The binder, a nanobody, covers a patch of strands and adjoining loops on a carboxypeptidase regulatory-like domain-containing protein from Lysobacter.

Target sequence: MKRSIFAVAAFSLLAFSAQAQQSAGNLMGYNKPGDTVEVSGVGTGYHREITVEAETGKWMIRQVPIGTYHIVVKHADGTADAPKGIAVKAGTTARIK

Starting nanobody: QVQLQESGGGLVQPGGSLRLSCAASGRTSGILYISWFRQAPGKEREFVAVARWRGGSAFYADSVQGRFTVSRDDAKNTVYLQMNSLKPEDTAVYYCAILSLNSALGFHPYWGQGTQVTVSA

A model of the two together, with the target as the first chain:
Amino acid sequence: MKRSIFAVAAFSLLAFSAQAQQSAGNLMGYNKPGDTVEVSGVGTGYHREITVEAETGKWMIRQVPIGTYHIVVKHADGTADAPKGIAVKAGTTARIK
Amino acid sequence: QVQLQESGGGLVQPGGSLRLSCAASGRTSGILYISWFRQAPGKEREFVAVARWRGGSAFYADSVQGRFTVSRDDAKNTVYLQMNSLKPEDTAVYYCAILSLNSALGFHPYWGQGTQVTVSA
């Protein structure tokens, strides 16, 4: 039971320009292992997909620029949950229900 | 602003097929996803399908997986919902929708007016 984690914020920080100068927060949630969480920033071009790998279903994306995001949780069988919107605020962790 | 117009609804027998259209006009450049929802009498609006506005695959609610398919004509800013193997339970007003951001009001869906689909026994 080491580090069952986590998509690695470090690599995704090729996001451009002044990332160090912009406030960021985290996104997290619990979904079924094997689900894909697609995150798209409104008006920013931010786009990320992660696969839920942890047996607990926990996932987290760190260093997400502040802003508003569309979230689509897609299941391996081709189904999905209804799309959601969520705001990321500086220094917070926003939890997807 | 964007305008959404659904069309293609009608009366069909069980087992039949219909293709719905959702034409978007106006300010479409900010759309990321387009979704289909439906509302049967006396019920809450129910998610049917979601697709990226440009490119990518579509994903479906459990109740329609395998029977409904989303396709697009990007040149016409139009998304289609092909509905096969229709059942009486599919009777509803069908809406296309986008999720829109208004910085004063936060995050909210924008709907077309809907198109009636009736599957008669």

All structures and effects on binding here come from computational prediction, and none has been measured. Numbering runs sequentially along each chain, without an antibody scheme. Each variant is compared with the parent sequence, the best design so far.

The binder's Tyr33, in CDR1, hydrogen-bonds to the target's Glu38 and Ser40 and rests against His70 and Val72. What does Y33E do?

Prediction: Binding is greatly diminished, with no reliable pose. Glutamate probably loses the ring's packing while bringing a like charge toward Glu38.

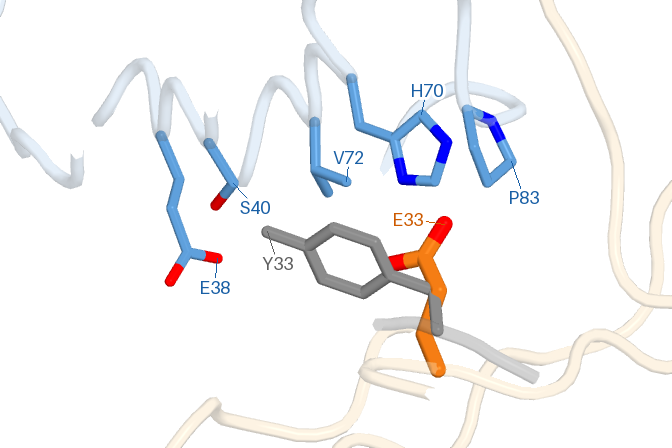
Y33E near target Glu38, Ser40, His70 and Val72, with the old side chain gray, the new one orange and target residues blue. These views use one predicted model apiece and draw its polar contacts as dashes; the discussion ignores those that don't recur across predictions.

Y33R/S35Y replaces the same tyrosine and enlarges CDR1's Ser35, which grazes target Pro83. How does it fare?

Prediction: Modelled affinity decreases sharply, and the binder's placement is uncertain. Arginine could complement Glu38, but lost ring packing or crowding at position 35 may outweigh that.

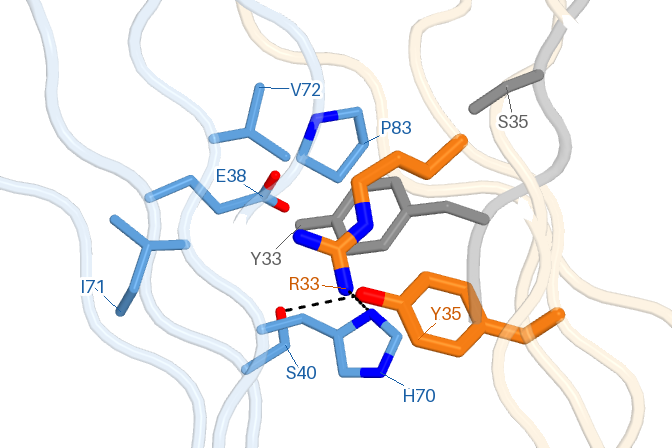
Y33R/S35Y near target Glu38, His70 and Pro83.

The binder's Arg52, in CDR2, forms a salt bridge with target Glu38. What happens when it changes along with Ser35, in S35K/R52Q?

Prediction: Binding is about unchanged, and the parent stays. In a different pose, Lys35 takes over the Glu38 salt bridge and touches His70, while Gln52 hydrogen-bonds to the target's Ala80 backbone. Moving the positive charge seems to compensate for its loss at 52.

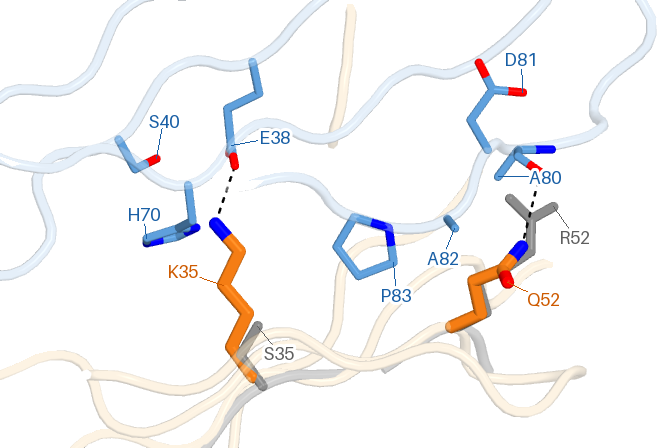
S35K/R52Q near target Glu38, His70 and Ala80.

CDR2's Phe59 lies against the target's Lys74, Gly78, Thr79 and Ala80. What follows from S35R/F59G?

Prediction: The modelled interface deteriorates badly, leaving no dependable pose. Glycine removes a broad packing surface, though Arg35 may share the blame.

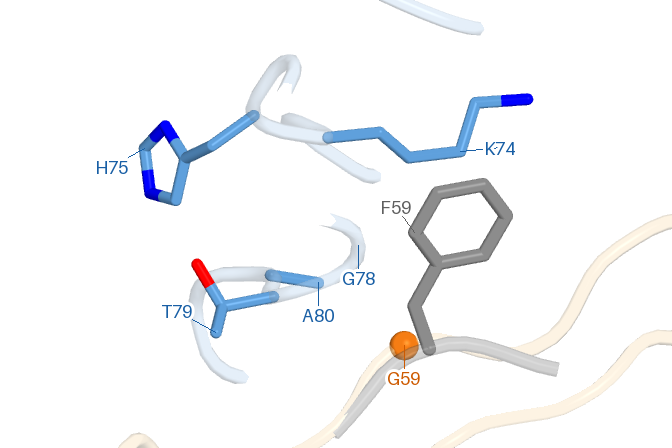
F59G near target Lys74, Gly78, Thr79 and Ala80.

In CDR1, Ser29 has no lasting target contact and Leu32 touches target His70. What is the effect of S29F/L32I?

Prediction: Affinity is expected to increase, and this variant becomes the parent. Ile32 reaches target Ser40 as well as His70, and binder Arg52 gains a hydrogen bond to Ser40. Phe29 makes no consistent contact, so a better fit of branched isoleucine is plausible, but neither substitution is tested alone.

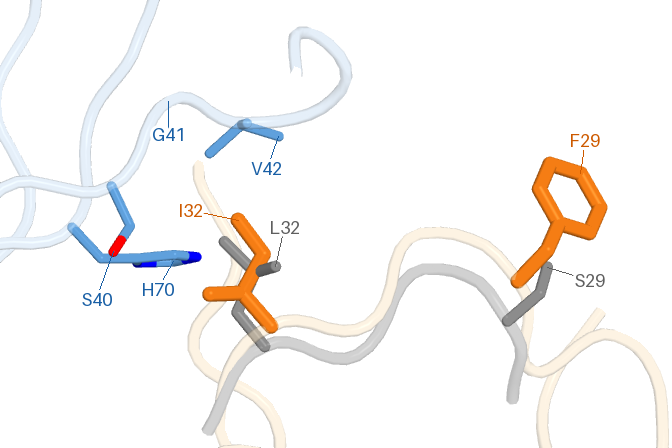
S29F/L32I near target Ser40, Val42 and His70.

R52Y/F59E replaces both the binder's partner for Glu38 and Ser40 and its ring beside Lys74. How does binding respond?

Prediction: The pair is predicted to weaken binding severely, and no convincing pose emerges. Tyrosine cannot form the salt bridge, and glutamate likely packs poorly despite the nearby lysine.

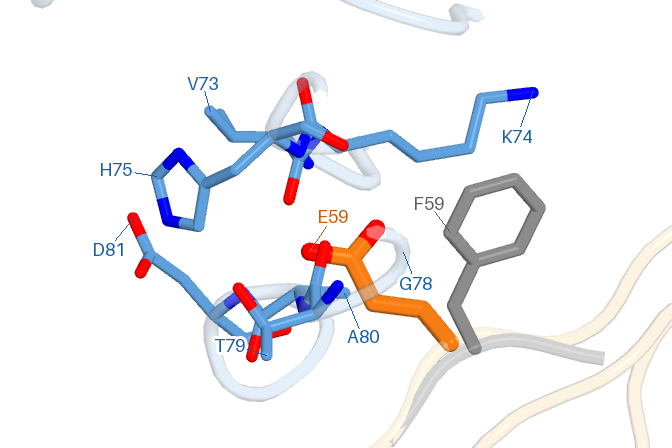
F59E near target Lys74, Thr79 and Asp81.

What about F59Q alone, an uncharged substitution for the ring covering target Lys74 and Gly78 through Ala80?

Prediction: Computed binding is greatly reduced, with the pose unresolved. This isolates position 59 and suggests that a flexible polar chain cannot replace the flat, nonpolar ring.

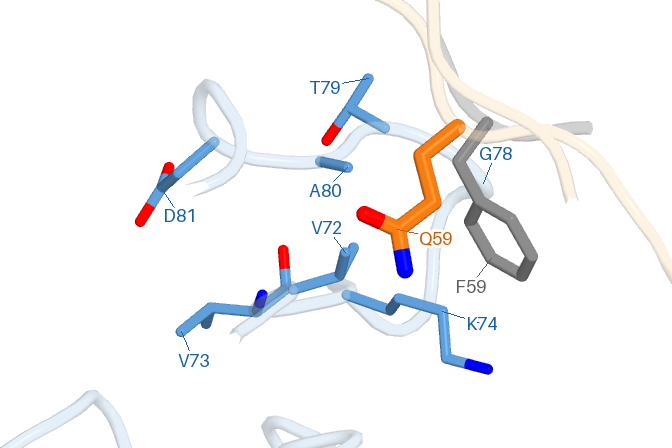
F59Q near target Lys74, Gly78, Thr79 and Ala80.

Y33F removes the binder hydroxyl that bonds to target Glu38 and Ser40, keeping the ring. What changes?

Prediction: The substitution is predicted to diminish binding. Phe33 packs against Glu38, His70 and Val72, but both hydrogen bonds vanish, as does the one from binder Arg52 to Ser40. The hydroxyl appears to organize a small polar network.

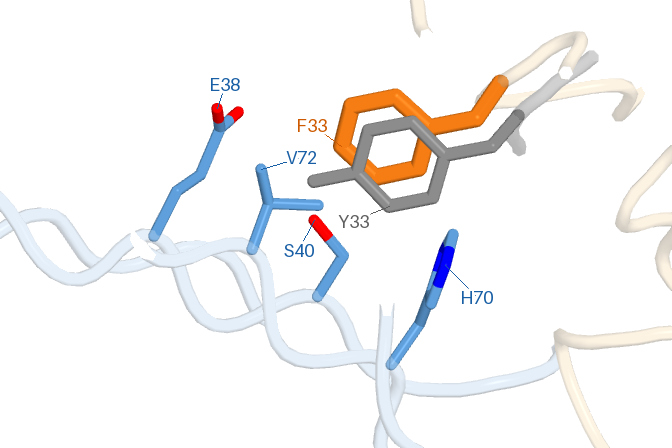
Y33F near target Glu38, Ser40, His70 and Val72.

CDR3's Leu99 touches target His70 and Pro83 and makes a backbone hydrogen bond to His70. How does F59D/L99Q, which also replaces the ring beside Lys74, perform?

Prediction: Modelled affinity decreases steeply, and the binder has no well-defined position. Two nonpolar contacts turn polar at once, and losing Phe59 could suffice to explain the result.

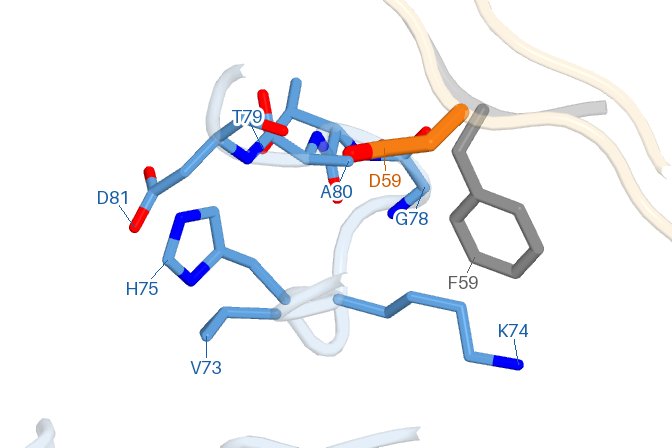
F59D near target Lys74, Thr79 and Asp81.

His108, in CDR3, has no persistent contact with the target. What does H108Y bring?

Prediction: The modelled interface improves, and Tyr108 is carried forward. It hydrogen-bonds to the backbone of target Pro83, probably thanks to its longer reach. Binder Phe37 also meets Ala82 and binder Ser100 gains a backbone bond to His70, although a few contacts elsewhere lapse.

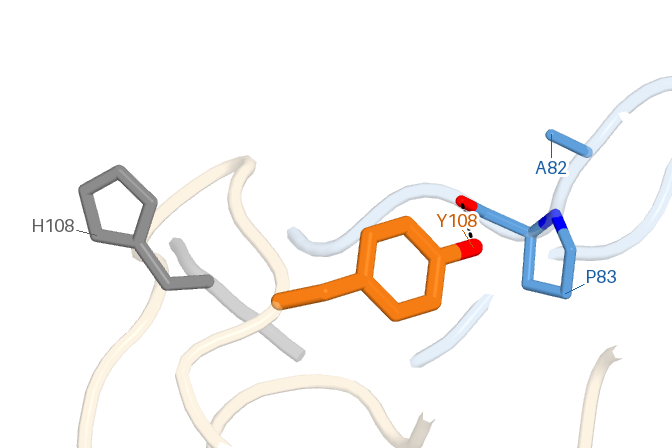
H108Y near target Ala82 and Pro83.

R52I/S100D alters that serine, bonded to target His70, and the arginine paired with Glu38 and Ser40. What results?

Prediction: A large decrease in affinity is computed, with no trustworthy pose. Isoleucine offers neither charge nor side-chain hydrogen bonds, and nothing replaces the salt bridge. The part played by Asp100 cannot be separated.

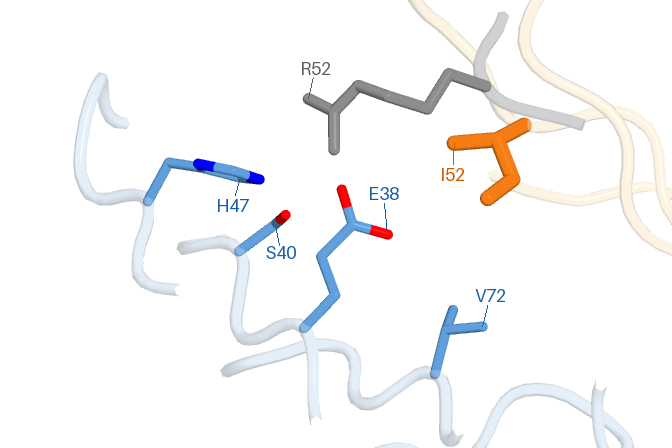
R52I near target Glu38, Ser40 and His47.

In CDR3, Ala104 touches target Ala87, while Pro109 has no stable contact. Where does A104D/P109Y lead?

Prediction: The pair is predicted to boost binding, and both substitutions enter the parent sequence. Tyr109 packs against target Pro83 and hydrogen-bonds to its backbone, whereas Asp104 holds no regular contact. Binder Phe107 gains contacts with Thr68 and Gly85, while residues 99 to 101 lose some of theirs. Aromatic rings pair well with proline, making Tyr109 the likelier, though unproven, contributor.

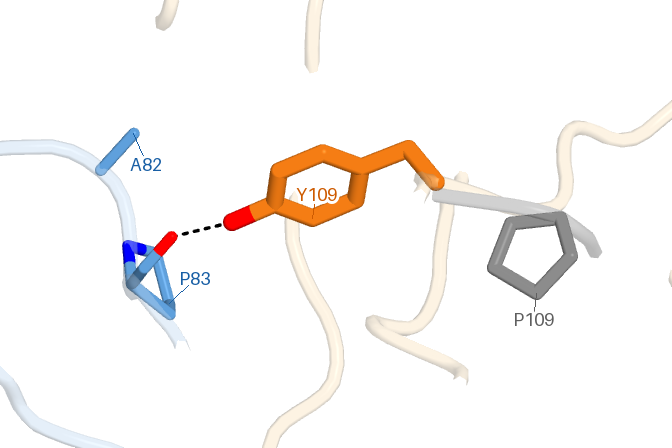
P109Y near target Ala82 and Pro83.

The binder's Val50, in CDR2, rests on target Pro83, and its Leu99 now touches His70 and Lys84. What does V50L/L99A do?

Prediction: Binding is expected to weaken greatly. Leu50 adds a contact with target Val72, but Ala99 hardly reaches His70. Binder Tyr33 loses its packing on Glu38 and Pro83, and binder Phe37 leaves Ala82. Crowding at 50, a gap at 99, or both may be responsible.

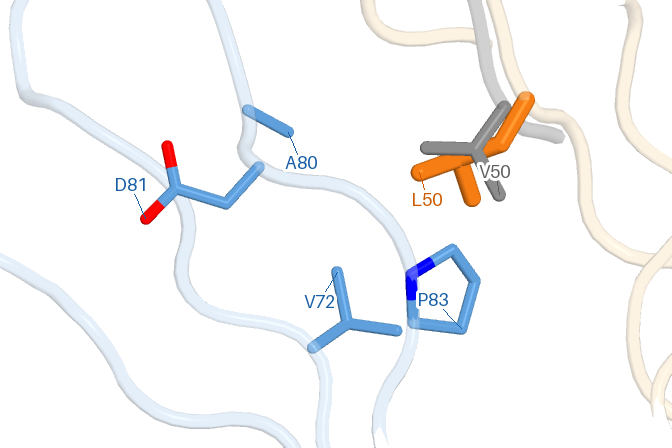
V50L near target Val72 and Pro83.

The binder's Ser35 still only brushes target Pro83. How does S35Q compare?

Prediction: The modelled interface deteriorates markedly. Gln35 does pack against Pro83, but Tyr33 and Phe37 lose the same contacts as in the previous variant. In this pose, the longer side chain seems to displace useful neighbors.

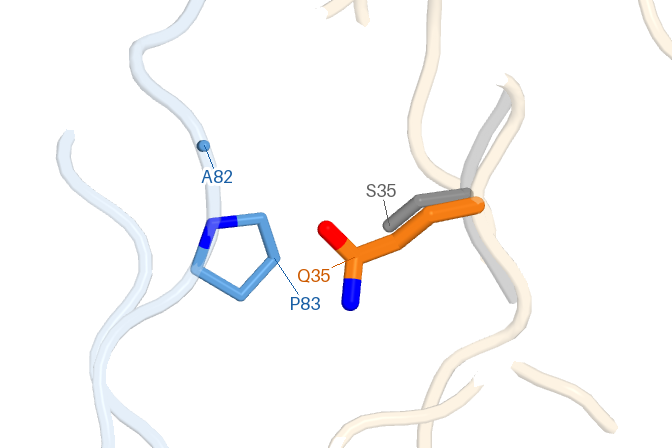
S35Q near target Ala82 and Pro83.

Y33H/L101T changes the binder ring that touches target Glu38, Ser40, His70, Val72 and Pro83, plus a CDR3 leucine that skims Thr68. What is the outcome?

Prediction: Computed binding is essentially unchanged, so the parent is retained. His33 keeps only the Glu38 hydrogen bond and the Val72 contact. Thr101 meets target Val42, binder Arg52 bonds to His47, and binder Leu99 and Ser100 regain earlier contacts. These gains may offset the smaller ring.

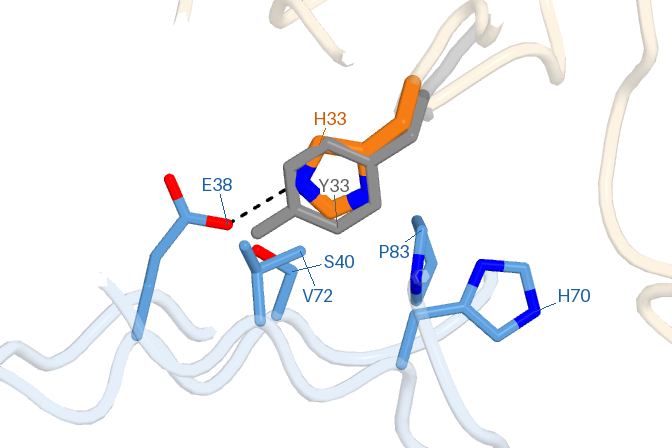
Y33H near target Glu38, Ser40 and Val72.

F59R/L99T replaces the binder's ring beside target Lys74 and its leucine against His70 and Lys84. How does it turn out?

Prediction: Expected affinity decreases drastically, and no pose is secure. Like the other replacements for Phe59, arginine probably fails to reproduce its packing, and it may also repel Lys74. Threonine offers less nonpolar surface than leucine.

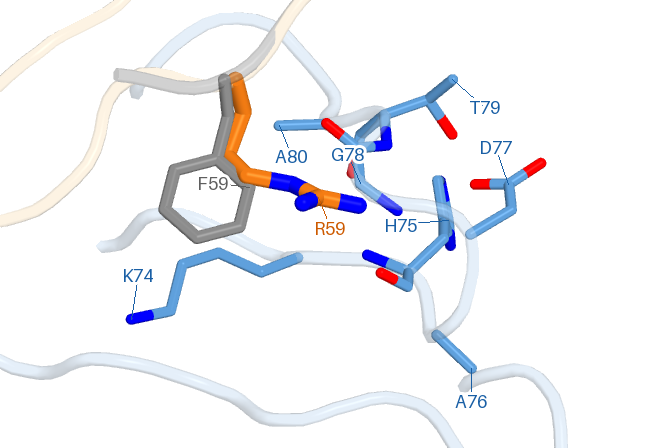
F59R near target Lys74, Asp77 and Thr79.

Y33V/S35G shrinks both the binder tyrosine bonded to Glu38 and Ser40 and the serine next to Pro83. What happens?

Prediction: Modelled binding is much reduced, without a credible pose. Valine has neither ring nor hydroxyl, which likely matters most, though glycine may also loosen the strand.

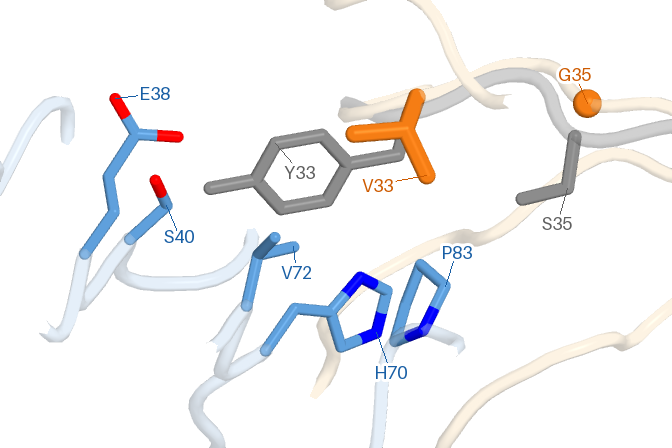
Y33V/S35G near target Glu38, Ser40, His70 and Pro83.

The best design carries S29F/L32I/A104D/H108Y/P109Y. It is predicted to bind far better than the starting nanobody, with a confidently modelled interface.

Final sequence: QVQLQESGGGLVQPGGSLRLSCAASGRTFGIIYISWFRQAPGKEREFVAVARWRGGSAFYADSVQGRFTVSRDDAKNTVYLQMNSLKPEDTAVYYCAILSLNSDLGFYYYWGQGTQVTVSA

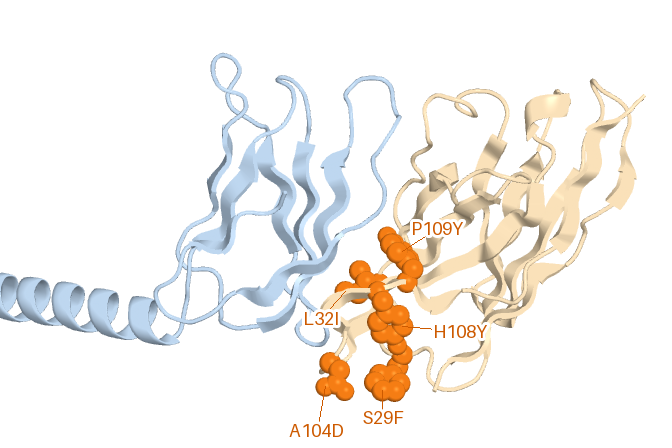
The final complex, with the target pale blue, the binder pale orange and side chains that differ from the start as orange spheres.

Against this target, the predictions favor a hydrogen-bonding ring at binder position 33, where tyrosine serves Glu38 and Ser40 while covering His70 and Val72. They favor a positive partner for Glu38, supplied here by Arg52, and phenylalanine at 59 against Lys74 and the Gly78 to Ala80 stretch.

Around these, the preferred design places binder Ile32 and Leu99 on target His70, Val50 on Pro83, and Phe107 on Thr68, Gly85 and Ile86. Tyrosines at 108 and 109 both arrive with predicted gains, though only Tyr109 retains the bond to the Pro83 backbone in the final model. Framework residues Phe37, Phe47, Tyr60 and Gln65 hold the target's loop from Asp77 to Ala82.

The predictions argue against polar or charged replacements for Phe59, losing the ring or its hydrogen bonding at 33, and leaving Glu38 without a salt bridge. They also disfavor enlarging Ser35, which is tolerated only when lysine takes over that bridge in a different pose. Extra contacts at the edge of CDR3 appear useful, whereas added bulk in the center can cost more than it gains.